Designing a nanobody against a rice phytocyanin domain

The target is a phytocyanin domain-containing protein from Oryzinae: MGVMGWPNYKPFRAGDVLLFKYKAGQHNVVVMRDPVAYSLCRQFPPNATTYSSGDDRVTLAHGMTFFLCNVSDHCTNGMMMVVTAS

The starting nanobody, numbered sequentially along its chain like the target, is: QVQLQESGGGLVQAGGSLRLSCAASGHTSSLNVVGWFRQAPGKEREFVGAIWWSDGSTSYADSVKDRFTISRDNAKNTVYLEMNNLKPEDTAVYYCAATENEIIVLREGGYFDYWGQGTQVTVSS

Backbone model:
Amino acid sequence: MGVMGWPNYKPFRAGDVLLFKYKAGQHNVVVMRDPVAYSLCRQFPPNATTYSSGDDRVTLAHGMTFFLCNVSDHCTNGMMMVVTAS
Amino acid sequence: QVQLQESGGGLVQAGGSLRLSCAASGHTSSLNVVGWFRQAPGKEREFVGAIWWSDGSTSYADSVKDRFTISRDNAKNTVYLEMNNLKPEDTAVYYCAATENEIIVLREGGYFDYWGQGTQVTVSS
């Protein structure tokens, strides 16, 4: 159940703000730069940031940013995505 | 395959209220988010607020949060932007936009798939 892709006609840019809207308590948004931890849906390194408000605004840095939900088995069920911003 | 039409714009005095409508037609069952954006002369288009189609939850830009309300009718093919306590800085062309994506990008609405033509709101002092 992950985000398989975005409309392809506009690339992401550093500084773009993504808005994650969900019911607080049902999901979270874990943001990281580590592709290995992301690929394993693992407990996150100290430099990962976790948002849980249900109305999270995340500003993209240059390069790859990895997003997942670490509630229950949501990540292993595909609630994860990668974004590249130039 | 979705068409959006805004209406309800006009001239209003500061402190007044105005309600915009965004009528959606076509394959609206695939939509996930309807958003409102606005663009003042010489400025970038900016996010105003959005409503998630499935559960009716809303999110707003900080500049309008206490004054604007987004809702939809029970038929779910029309979204409203109720604007209260209007200020001259609210003067802009207001656009509704829609996407099938669950996550939205706030910069100028860059990842919304469908756009209305816009309706002018002018707030005089």

All structures and binding outcomes here are computed predictions, not measurements.

The first round combines Ser59Ala, Gly109Arg and Asp113Trp. In CDR2, Ser59 hydrogen-bonds to target Asp55 and Arg57; in CDR3, Asp113 hydrogen-bonds to target Tyr9, while Gly109 has no stable partner. Compared with the starting design, the variant is predicted to have reduced affinity. The nanobody docks differently, with Ala59 out of contact and the two large side chains only grazing the target's N-terminal stretch. Losing the hydrogen bonds may contribute, and the starting sequence remains the working design.

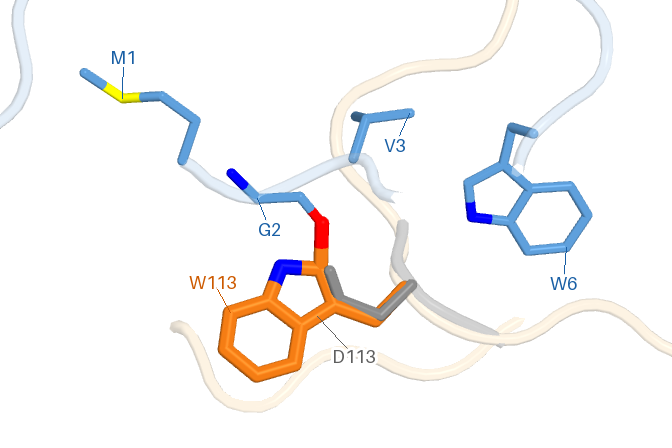
Asp113Trp near target Met1, Gly2, Val3 and Trp6, with the old binder laid onto the new pose (old side chain gray, new orange, target blue). In every panel, a dashed line is a polar contact in that particular model; a bond that most other predictions lack is treated as absent in the text.

Next come Thr99Ser and Leu106Val in CDR3. Thr99 makes no lasting contact, whereas Leu106 pairs its backbone with target Val17 and packs against Val17 and Leu19. Binding-wise, the variant is predicted to be impaired. No reliable pose emerges, so contacts cannot tell us why, and we keep neither change.

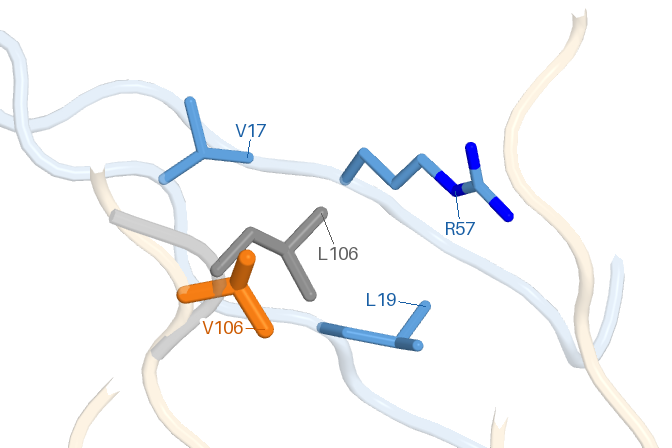
Leu106Val beside target Val17, Leu19 and Arg57, with the variant laid onto the earlier pose.

Round three joins Ser59Ala with Asn32Lys in CDR1 and Glu108Gly in CDR3. Of the old residues, only Ser59 engages the target, through its hydrogen bonds. With these substitutions, affinity will probably increase, and the variant becomes the working design. Lys32 makes no steady contact, Ala59 brushes its neighbors, and Gly108 lies lightly against target Arg13 and Asp16. Serine's hydrogen bonds are evidently dispensable here. Glycine may let the loop turn more easily, although no single change can be credited.

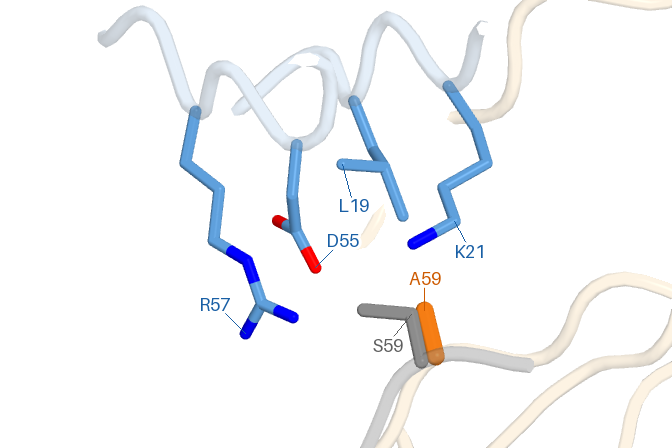
Ser59Ala beside target Leu19, Lys21, Asp55 and Arg57.

We now try Asn101Pro and Gly108Glu. Asn101, in CDR3, rests on target Trp6, and Gly108 grazes Arg13 and Asp16. Relative to the working design, the pair is predicted to reduce affinity and is dropped. Pro101 still meets Trp6, while Glu108 finds no partner. Both substitutions restrict the backbone, which may suit this loop poorly.

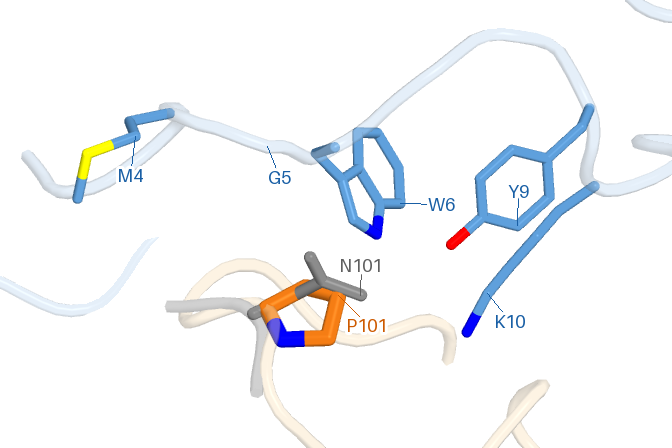
Asn101Pro near target Met4, Gly5, Trp6, Tyr9 and Lys10.

Round five makes Trp52Glu and Val105Phe. Trp52, in CDR2, covers target Leu19 and Lys21, and Val105, in CDR3, sits among target Trp6, Phe12, Asp16 and Leu18. Modelled binding is severely impaired, with no trustworthy pose, and we discard the variant. Glutamate probably cannot replace a broad ring over nonpolar atoms, and phenylalanine may overfill valine's space.

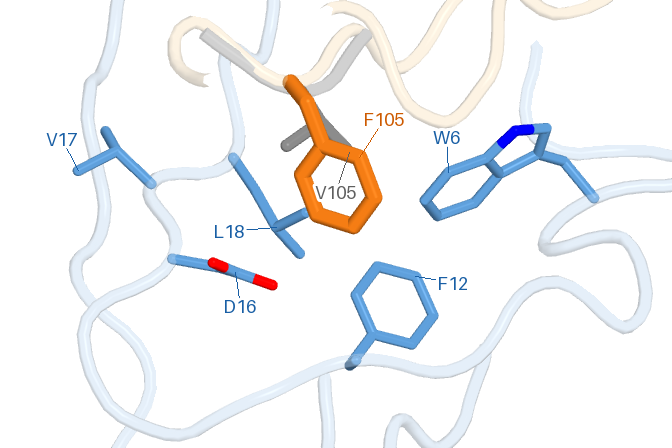
Val105Phe among target Trp6, Phe12, Asp16, Val17 and Leu18.

Trp52Tyr and Leu106Phe follow. Both old residues touch target Leu19, with Trp52 also reaching Lys21 and Leu106 reaching Val17 and Arg57. Affinity will probably decrease sharply, so the working design stands. The complex cannot be modelled with confidence. Tyrosine may cover too little surface, or phenylalanine may crowd the site.

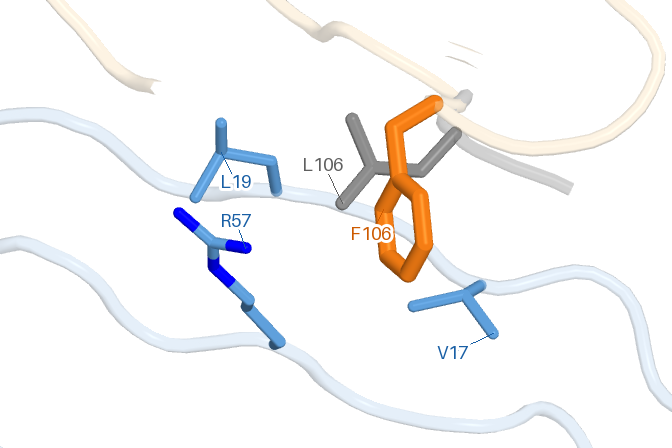
Leu106Phe beside target Val17, Leu19 and Arg57, with the variant laid onto the earlier pose.

Round seven combines Trp52Tyr with Phe112Gln and Asp113Met in CDR3. Besides Trp52's packing, this involves Phe112's light touch on target Lys10 and Asp113's hydrogen bond to Tyr9 and salt bridge to Lys10. The trio is predicted to reduce affinity greatly and is set aside. Again there is no dependable pose. Replacing Trp52 is common to these last rounds, which suggests, without isolating it, that the large indole ring matters.

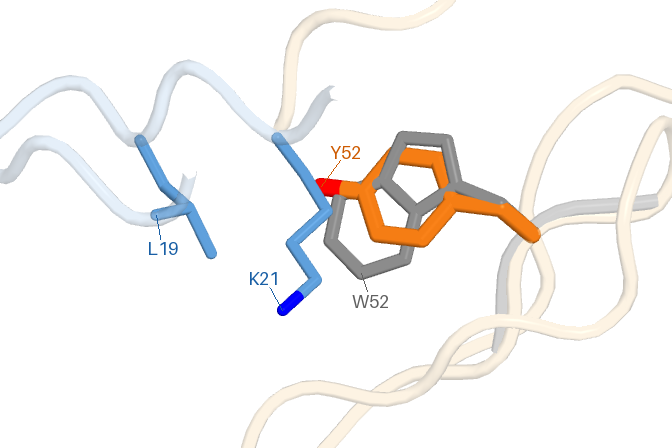
Trp52Tyr beside target Leu19 and Lys21, with the variant laid onto the earlier pose.

Next are Ile103Tyr, Arg107Phe and Gly108Asn, all in CDR3. Ile103 packs against target Trp6, Phe20 and Met81, Arg107 lies on Val17 and hydrogen-bonds to the Gly15 backbone, and Gly108 skims Arg13 and Asp16. Predicted binding is badly impaired, and nothing is retained. In an altered pose, Tyr103 reaches target Tyr22, His27 and Val29, while Phe107 moves onto Phe12, Asp16 and Leu18. The rings may be too bulky for the original arrangement.

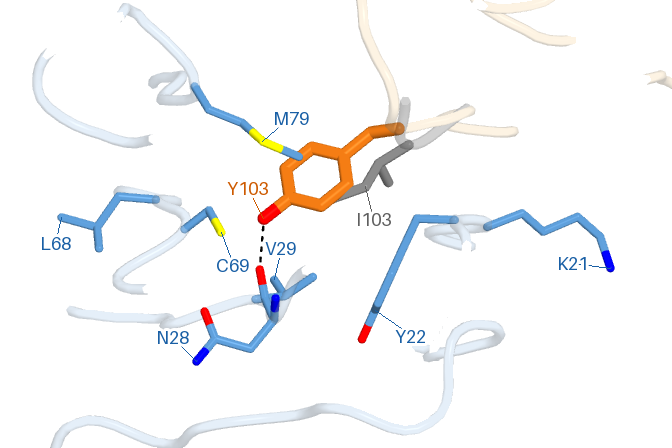
Ile103Tyr near target Tyr22, Asn28, Val29 and Met79, with the old binder laid onto the new pose.

Round nine tests Ile104Leu and Gly108Gln. Ile104, in CDR3, pairs its backbone with target Leu19 and packs on its side chain, while Gly108 lies near Asp16. Affinity will probably decrease, and we drop the pair. Leu104 keeps isoleucine's contacts and Gln108 makes none that last, so contacts explain little. Beta-branched isoleucine may better favor the extended shape that strand pairing needs.

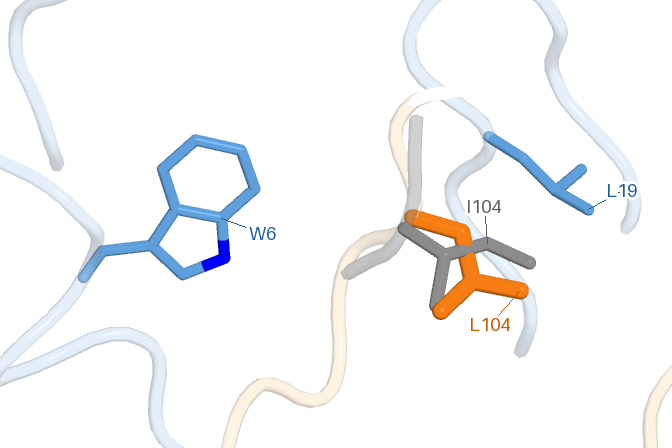
Ile104Leu beside target Trp6 and Leu19.

Ile104Leu returns with Ala59Asp and Asn101Phe. Ile104 pairs with target Leu19, Asn101 leans on Trp6, and Ala59 brushes Leu19, Lys21, Asp55 and Arg57. This set is predicted to reduce affinity steeply and is not kept. No credible pose is found. Aspartate may be repelled by target Asp55 despite the nearby positive charges, or phenylalanine may clash near Trp6.

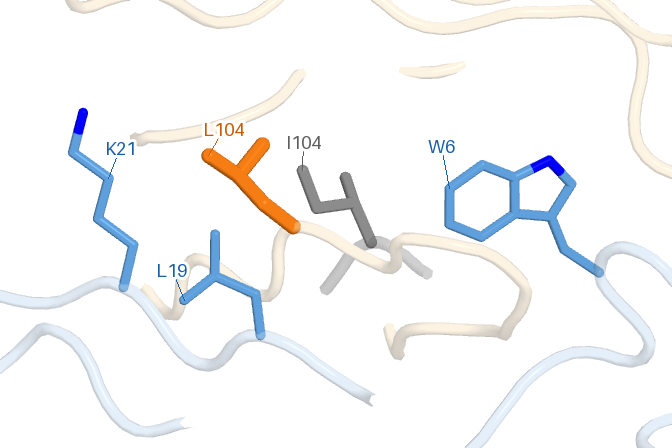
Ile104Leu near target Trp6, Leu19 and Lys21.

Round eleven makes Val105Trp and Leu106Gln. Val105 nestles by target Trp6, Phe12 and Leu18, and Leu106 covers Val17 and Leu19. Binding-wise, the prediction is heavily impaired, and the working design stays. The pose is undetermined, but position 105 plausibly lacks room for a ring, and polar glutamine is a poor match for a hydrophobic patch.

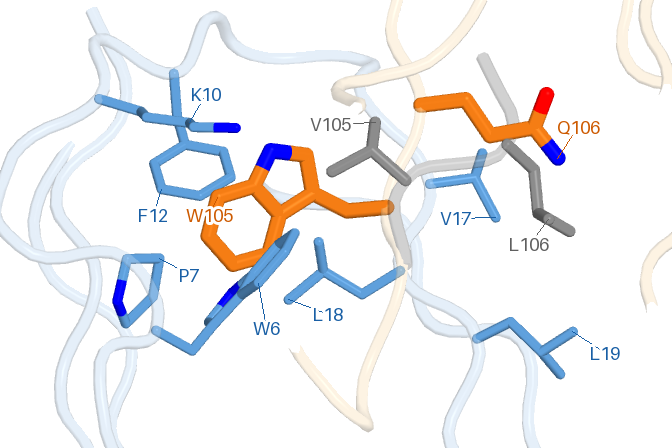
Val105Trp and Leu106Gln near target Trp6, Phe12, Val17, Leu18 and Leu19, with the variant laid onto the earlier pose.

Now we pair Ser57Leu with Leu106Val. Ser57, in CDR2, only grazes target Lys21, while Leu106 contacts target Val17, Leu19 and Arg57. Affinity will probably increase, and this becomes the working design. Leu57 packs along target Lys21, Tyr22 and Lys23, whose nonpolar portions likely suit leucine. Val106 loses Arg57 but keeps the other contacts, and binder Arg107 gains backbone pairing with Val17. Valine also appeared in round two, so its effect seems to depend on the surrounding sequence.

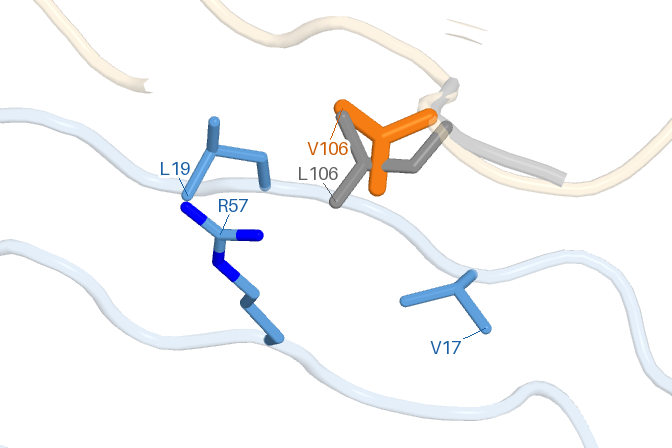
Leu106Val beside target Val17, Leu19 and Arg57.

Round thirteen brings Asn101Ala, Glu102Asp and Val106Met in CDR3. The old residues respectively rest on target Trp6, brush Gly2, and hold Val17 and Leu19. Together the substitutions are predicted to reduce affinity, and we leave them behind. Ala101 and Asp102 contact much the same places, and Met106 extends to target Arg57, but binder Arg107 loses its hold on Val17. The longer methionine may disturb the strand pairing.

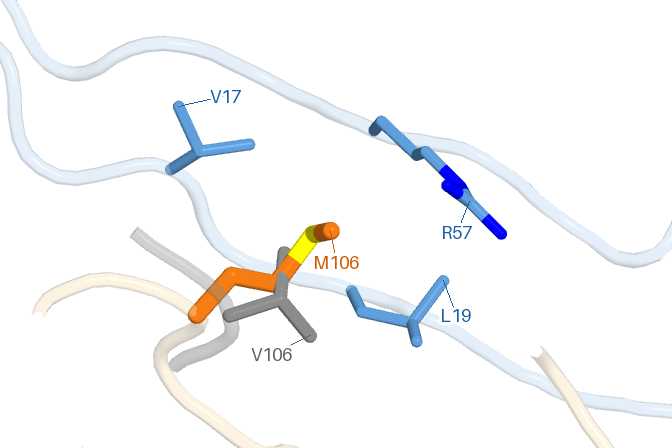
Val106Met beside target Val17, Leu19 and Arg57.

Trp53Leu, in CDR2, and Thr99Ser replace residues with no steady target contact. Predicted binding is essentially unchanged, so we keep the existing design. Neither new residue engages the target, which probably explains the tolerance, and a backbone hydrogen bond lost at binder Tyr111 is accompanied by one gained at Gly109.

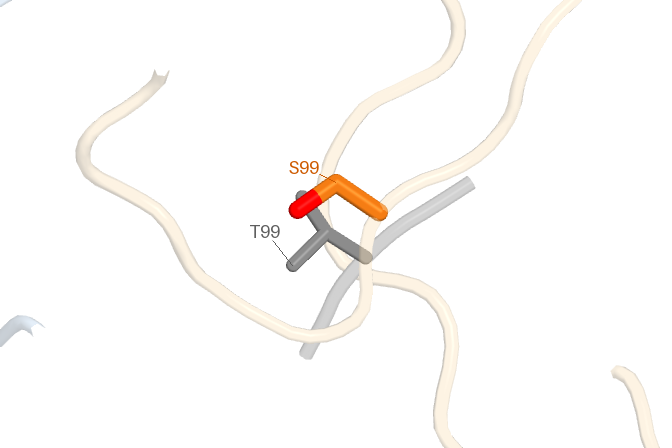
Thr99Ser, with no target residue close enough to be drawn.

Round fifteen applies Gly109Arg and Asp113Trp. Gly109 skims target Asp16, and Asp113 forms a salt bridge with Lys10. Affinity will probably increase, and both enter the working design. The new side chains do not explain this: Arg109 sits near the like charge of target Arg13, and Trp113 has no stable contact. The benefit may be indirect, since binder Phe47 now packs on Leu19, Val105 on Trp6 and Phe112 on Lys10. The same pair featured in round one, so context again appears to matter.

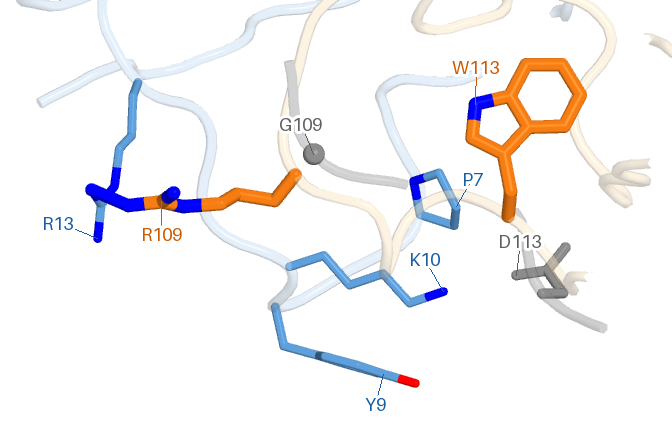
Gly109Arg and Asp113Trp near target Pro7, Tyr9, Lys10 and Arg13.

Next we make Asn101Ala, Val106Met and Arg109Gly. Asn101 touches target Trp6, Val106 holds Val17 and Leu19, and Arg109 neighbors Arg13. The combination is predicted to reduce affinity markedly and is discarded. The pose shifts, Ala101 and Gly109 have no steady partners, and Met106 reaches target Arg57. As in round thirteen, binder Arg107 loses its pairing with Val17, suggesting that the shared substitutions unsettle the loop.

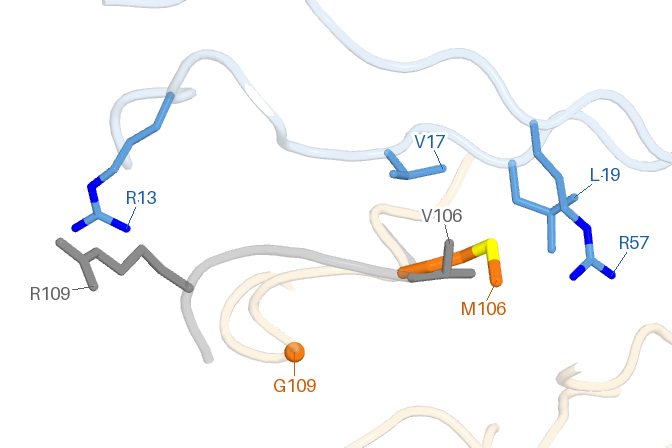
Val106Met and Arg109Gly near target Arg13, Val17, Leu19 and Arg57.

Round seventeen combines Asp55Gln, Asn101Gln and Ile103Leu. Binder Asp55, in CDR2, has no stable contact, Asn101 meets target Trp6, and Ile103 packs against Leu18, Phe20 and Met81. Computed binding is strongly impaired, and the changes are dropped. Gln55 grazes the target, Gln101 adds a hydrogen bond to the Gly5 backbone, and Leu103 keeps isoleucine's partners. However, binder Phe47 and Phe112 lose packing, so these conservative changes may spoil the fit elsewhere.

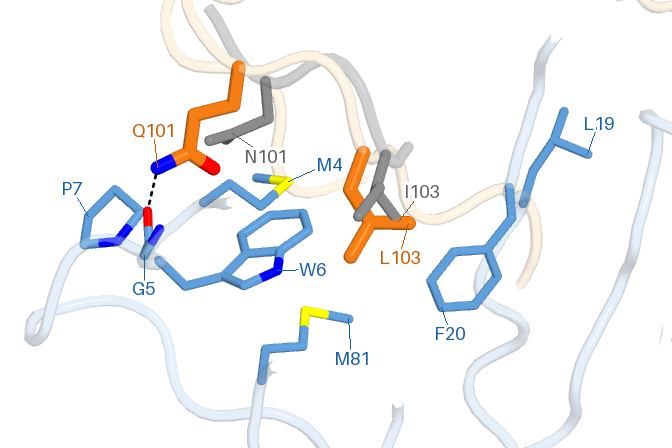
Ile103Leu and Asn101Gln near target Gly5, Trp6, Phe20 and Met81.

Round eighteen makes Ile103Phe and Gly108Lys. Ile103 occupies the hollow at target Leu18, Phe20 and Met81, and Gly108 brushes Asp16. Affinity will probably decrease substantially, and the working design stands. Phe103 adds contact with target Phe12 and Lys108 forms a salt bridge with Asp16, but the pose shifts and binder Phe47, Tyr60 and Asn101 lose contacts. The local gains seemingly cost more across the interface than they return.

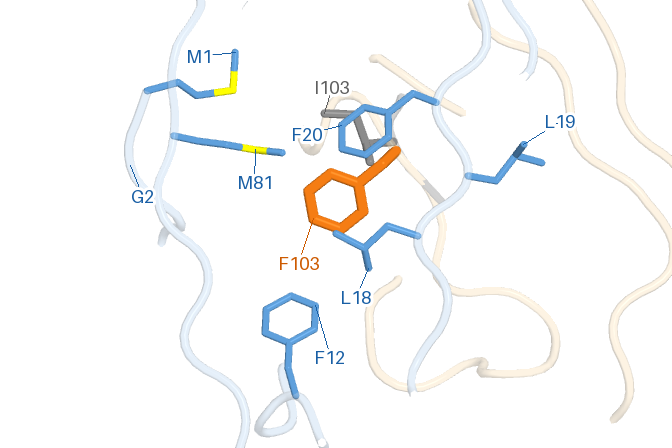
Ile103Phe among target Phe12, Leu18, Phe20 and Met81.

The best design comes from round fifteen and carries Asn32Lys, Ser57Leu, Ser59Ala, Leu106Val, Glu108Gly, Gly109Arg and Asp113Trp. It has a confidently modelled interface and is predicted to bind far better than the start. Its sequence is: QVQLQESGGGLVQAGGSLRLSCAASGHTSSLKVVGWFRQAPGKEREFVGAIWWSDGLTAYADSVKDRFTISRDNAKNTVYLEMNNLKPEDTAVYYCAATENEIIVVRGRGYFWYWGQGTQVTVSS

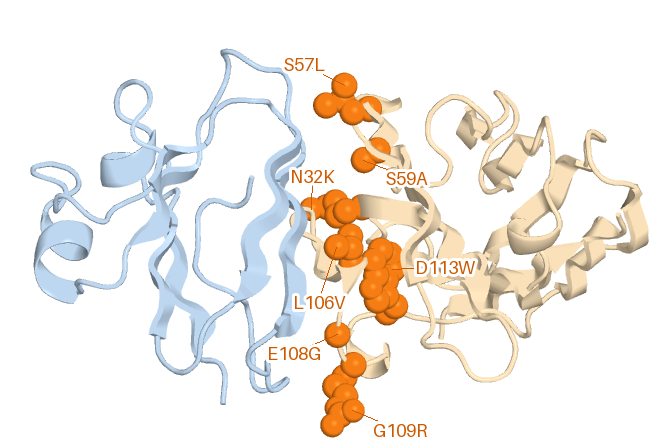
The final complex, target pale blue and binder pale orange, with side chains that differ from the start as orange spheres.

On this target, the predictions favor an extended CDR3 whose residues 104, 106 and 107 pair through their backbones with target Leu19 and Val17. Compact, beta-branched hydrophobic side chains suit this stretch: Ile103 against target Leu18, Phe20 and Met81, Ile104 on Leu19, Val105 by Trp6 and Leu18, and Val106 over Val17 and Leu19. Binder Asn101, Tyr111 and Phe112 cover the loop from target Trp6 to Phe12. Further along, the models favor binder Trp52 and Leu57 around target Lys21, with Thr58 and Tyr60 supplying backbone hydrogen bonds to target Lys21 and Arg57.

Because substitutions came in groups, individual preferences remain inferences. The predictions favor keeping Asn101, a small Ala59 and a flexible Gly108. They disfavor replacing Trp52, putting rings at 103, 105 or 106, and adding contacts that displace the strand pairing.